Client: The target is the Toprim domain of recombination protein RecR from Azorhizobium caulinodans.

Target sequence: SVLVVVAEVADLWALERANAINAKYHVLGGVLSPLDGVGPDDLNLTKLVERVGAGGVNEVILALGATVDAQTTAHYVTDLLRETGVKVTRLAHGVP

Starting minibinder: MELSDLAIDLTEDELKEKAEGMTTKELLEEREVVKERFRILKSIYNESEDSDELKEASDIYYQQMIYHFFIEAELKKQRRENQ

In silico complex, binder last:
């Protein structure tokens, strides 16, 4: 199955309204932001790794946004999931 | 300040070792230096229309973010050891 990763719940609703993908969703709760004090422990990253590692996920789509913090977060998550072997697709533009 | 002034010429392992070799005072000072780098890099990223500059700024931003995480982790470790 496909797992779509978004930063906030509102992003999930935007994708659902567009009827874009029949997929499961994972909400991180934000993006990494050193200036705002948001680090890896503040995001739902552990659960993401567990969901992917439990199997049944064939592709992870990162839809986190176009800001430097969002793109850096996508890079971080891609590296985090590398050992799982899952296909990771990064969208250049997230959900506005 | 130029992007080349902000670049890190160290691996992630070397950055971790660098942070682990600092005192609490040094880590606090370095954290403030890295935060200022984030402000500069964000400004460059948000204002640039040059794709090469955007790519370079993004790559440097990621390096600085990894270093920041090592600094924060070491500060937490030292705080626990001093309690």

Consultant: Every structure and effect on binding here is a computed prediction, with nothing measured.

Client: Does the binder variant with R39K and Y61K weaken or strengthen the association?

Consultant: It is predicted to weaken it greatly, so the starting design stays. Originally, R39 in binder helix 2 rests against target L35, while Y61 in helix 3 touches target V68, D69 and T72 and hydrogen-bonds to D69. The variant has no reliable docked position, and neither edit can be blamed alone.

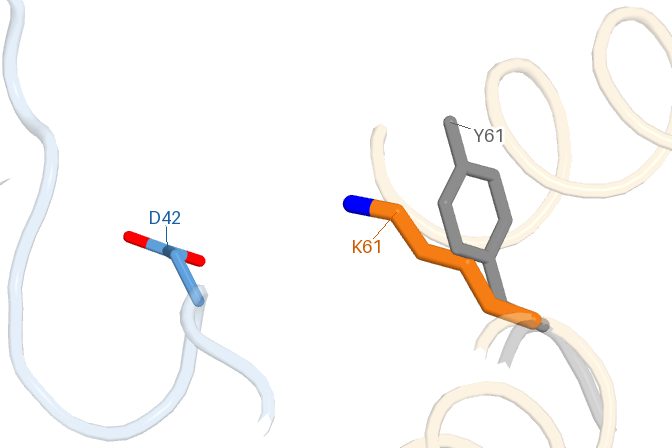
Y61K near target D42, with the old binder overlaid on the new pose, the old side chain gray, the new one orange and the target residue blue. Throughout, dashed lines are the polar contacts of just the one model drawn; the text counts only contacts that most of the models share.

Client: Following Y45V, how does the binder compare with the starting design?

Consultant: It is predicted to bind far worse, so Y45 stays. Both side chains reach target V68 from helix 2, and binder F69 even gains contact with target G39. These contacts don't explain the drop.

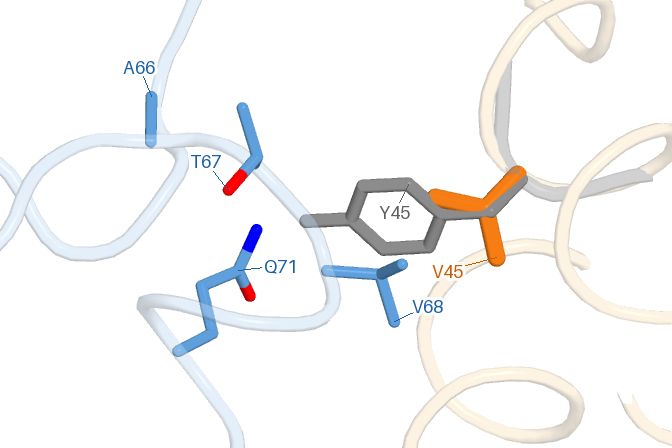
Y45V with target A66, T67, V68 and Q71.

Client: Is Y61V with M65H favourable or unfavourable?

Consultant: Strongly unfavourable in the prediction, and both are dropped. Binder M65 normally lies against target L32, P34 and T72, and the variant cannot be placed with confidence. Losing Y61's ring and hydrogen bond while putting polar histidine against a largely nonpolar patch may be responsible.

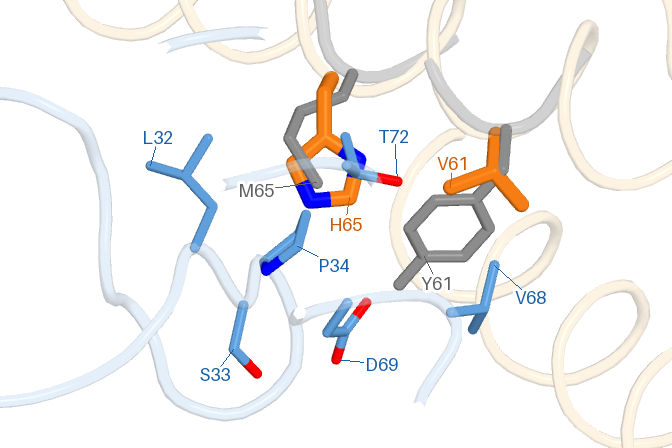
Y61V and M65H with target L32, P34, V68, D69 and T72.

Client: Do Y45N and F69I reduce affinity?

Consultant: No, predicted affinity seems steady, and neither is adopted. Binder N45 only grazes target V68, while I69 keeps target P40 and Y76 but loses L32. Apparently neither ring is indispensable in this combination, so ring loss alone is a doubtful explanation for Y45V.

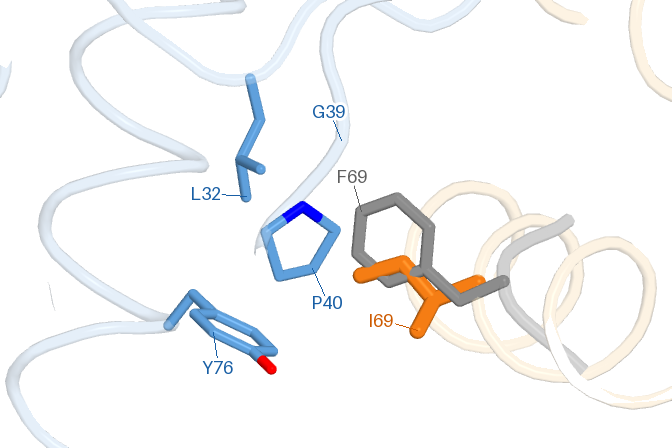
F69I with target L32, G39, P40 and Y76.

Client: Is the K42M variant a better binder than the best design so far?

Consultant: No, it is predicted to be much poorer and is discarded. K42 in binder helix 2 touches target V68 and forms a salt bridge with D69; with methionine, no convincing binding arrangement emerges. A nonpolar side chain may be a poor neighbour for that carboxylate.

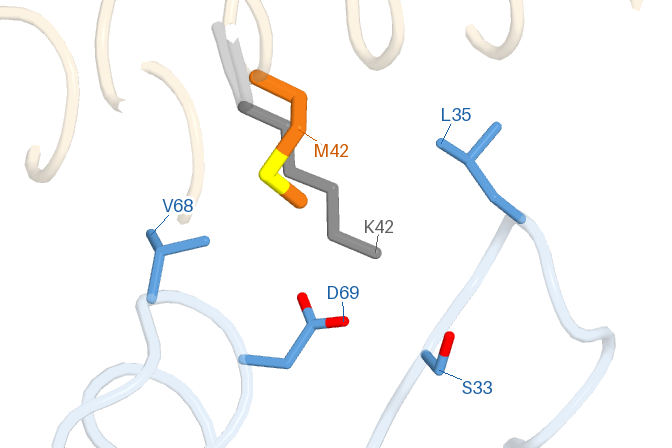
K42M with target S33, L35, V68 and D69.

Client: Y62K would impair recognition of the target. True?

Consultant: True, modelled recognition suffers badly, so Y62 stays. From helix 3, it lies against target T72, H75 and Y76 and hydrogen-bonds to D79. Lysine keeps only T72 and H75, and binder I66 and F69 also lose target Y76. A flexible, charged chain seems unable to replace the broad ring and its hydroxyl.

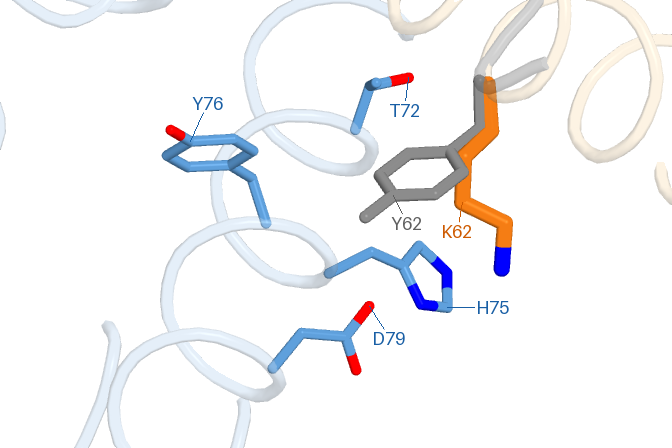
Y62K with target T72, H75, Y76 and D79.

Client: Do K35Y and Y62T weaken or strengthen the association?

Consultant: They weaken the predicted association and are left out. Binder position 35 touches target L35 either way. Binder T62 contacts target H75 and hydrogen-bonds to T72, but misses Y76 and D79, and binder I66 and F69 again lose target Y76. That resemblance to Y62K implicates position 62 without isolating it.

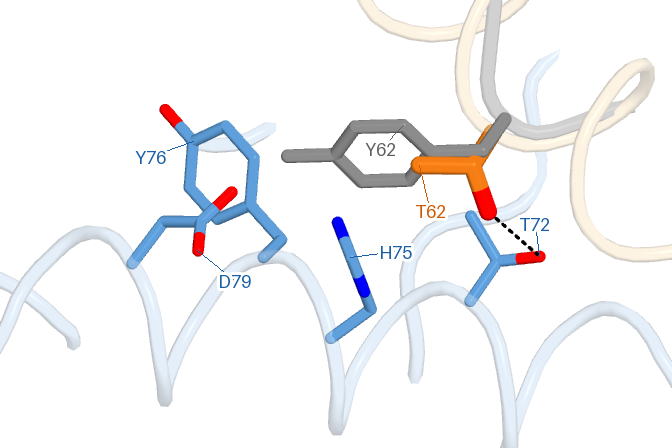
Y62T with target T72, H75, Y76 and D79.

Client: Following L54I, how does binding compare?

Consultant: It is predicted to be slightly better, making this the best design so far. Neither side chain at this helix 3 position makes lasting contact with the target, so the interface offers no explanation.

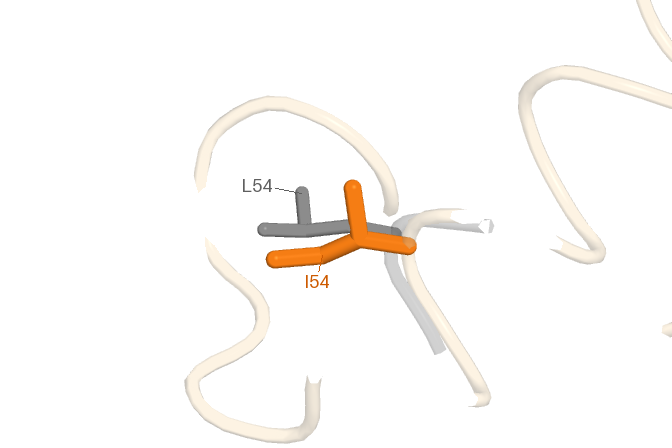
L54I, with no target residue near enough to draw.

Client: Is adding I66E favourable or unfavourable?

Consultant: Unfavourable for predicted binding, so I66 stays. Isoleucine leans on target Y76 from helix 3, whereas glutamate finds no steady partner. Binder M65 trades target P34 for Y76, and binder Y45 loses a hydrogen bond to the target's A66 backbone. The aromatic surface of Y76 probably prefers a nonpolar neighbour to a charge.

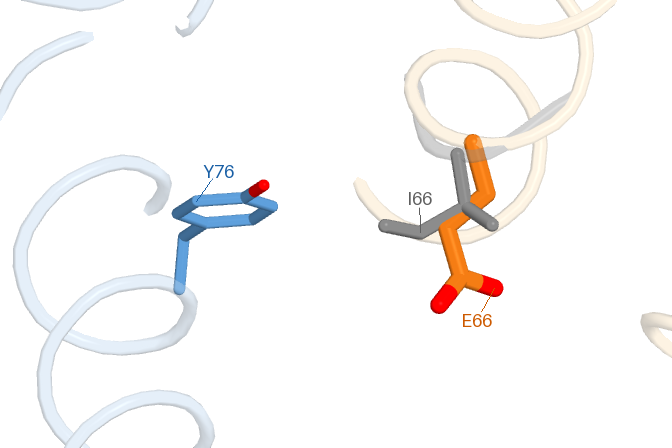
I66E with target Y76.

Client: Do F38L and H68F reduce affinity?

Consultant: No, predicted affinity increases, and both join L54I. L38 in binder helix 2 still covers target P34 and L35, and F68 in helix 3 still meets P34. Binder F69 gains target P34 and G39 while releasing Y76. The fit around the proline may improve, though the credit belongs to the pair.

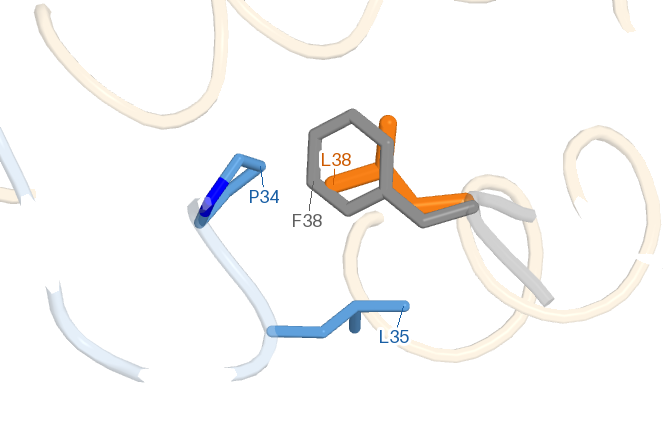
F38L with target P34 and L35.

Client: Is the variant with L38M and S58L better than the best design so far?

Consultant: No, they are predicted to be on par, so neither edit is kept. Binder M38 retains target P34 and L35. In helix 3, S58 only brushes target V68 and T72, whereas L58 reaches Q71. Binder K42 loses its salt bridge, so gains and losses may cancel.

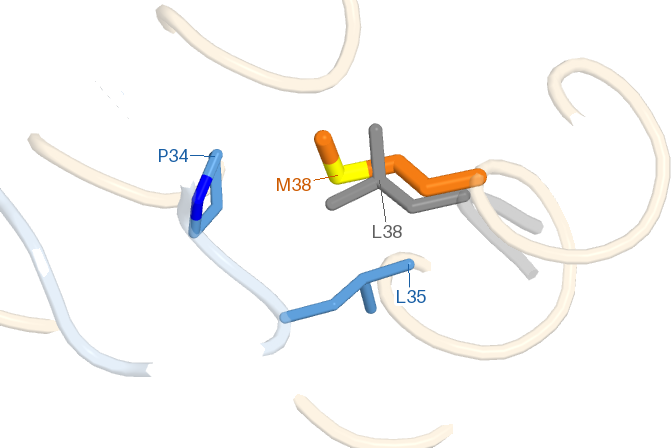
L38M with target P34 and L35.

Client: K42Q with S58L would impair recognition. True?

Consultant: Not true; predicted recognition improves slightly, and both are carried forward. Binder Q42 keeps target V68 without the salt bridge to D69, and binder L58 again meets target Q71. The bridge thus looks dispensable here. Given K42M, polarity at position 42 may matter more than charge.

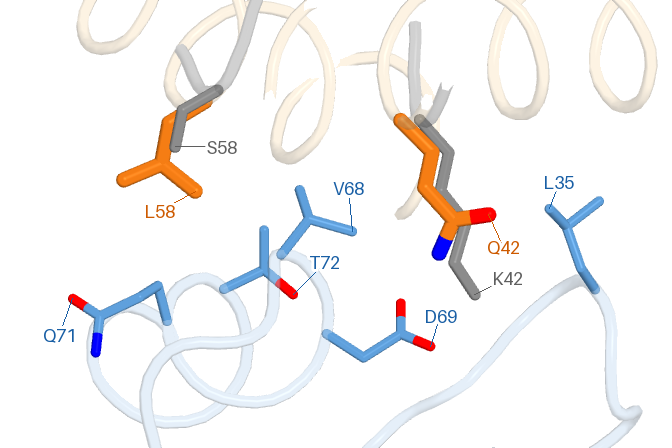
K42Q and S58L with target L35, V68, D69, Q71 and T72.

Client: Do the reversions L58S and F68H weaken or strengthen the association?

Consultant: They are predicted to do neither, so the binder keeps L58 and F68. Serine scarcely reaches target Q71, but binder Y45 now touches and hydrogen-bonds to it, perhaps compensating. Histidine still meets target P34. This hints that F38L and K42Q matter more than their partner edits, although neither is tested alone.

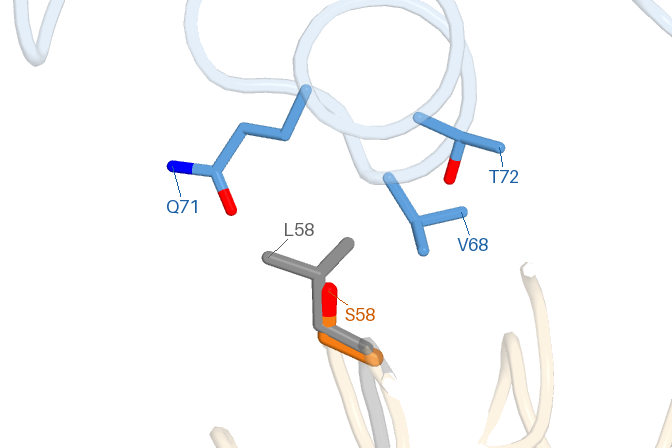
L58S with target V68, Q71 and T72.

Client: Following F68V, how does the binder compare with the best design so far?

Consultant: It is expected to bind comparably, and F68 stays. The smaller valine still contacts target P34, suggesting that this position needs no aromatic ring.

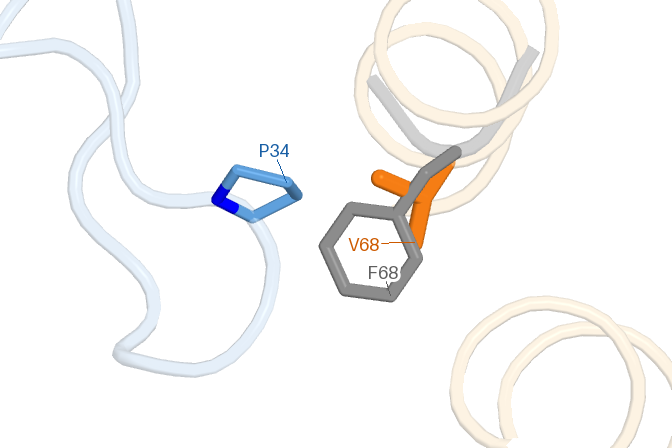
F68V with target P34.

Client: Is L58K with Y67W favourable or unfavourable?

Consultant: Neither; it looks neutral in the prediction and is not adopted. Binder K58 keeps target Q71 but brings its positive charge near target R90. Binder position 67 has no stable target contact with either ring. Both sites seem tolerant, at least together.

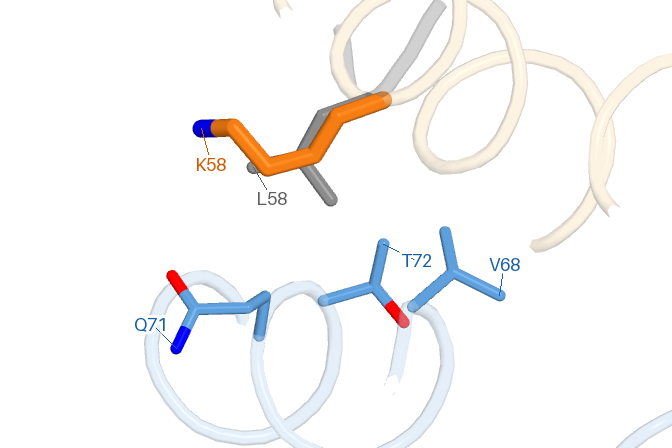
L58K with target V68, Q71 and T72.

Client: Which design is best overall?

Consultant: The one carrying F38L, K42Q, L54I, S58L and H68F. Its interface is confidently modelled, and it is predicted to bind far better than the start.

Final sequence: MELSDLAIDLTEDELKEKAEGMTTKELLEEREVVKERLRILQSIYNESEDSDEIKEALDIYYQQMIYFFFIEAELKKQRRENQ

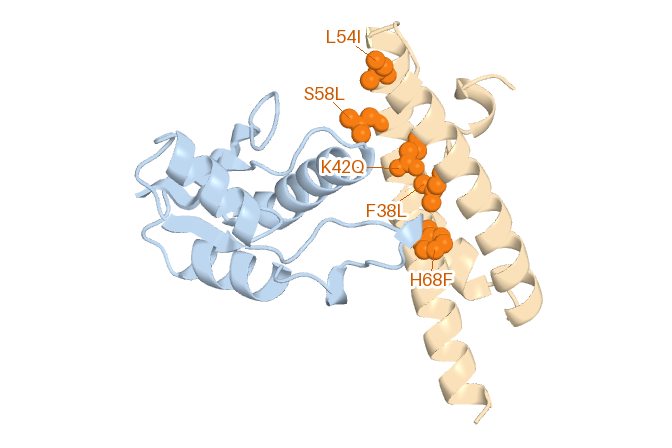
The final complex, with the target pale blue, the binder pale orange and side chains that differ from the start as orange spheres.

Client: What does this target want from a binder?

Consultant: The predictions favour two helices covering two target patches. Around target L32, P34, L35 and P40, they favour nonpolar side chains at binder positions 38, 65 and 69, here leucine, methionine and phenylalanine. Along the target helix from V68 to D79, they favour binder Y61 and Y62, which combine packing with hydrogen bonds to target D69 and D79 respectively. Beside these belong a polar residue at 42, tyrosine at 45 and nonpolar I66, while binder positions 58 and 68 allow variety.

The single edits to avoid are K42M, Y45V, Y62K and I66E. Every paired edit replacing Y61 or Y62 also lowers predicted binding, so both tyrosines are best preserved.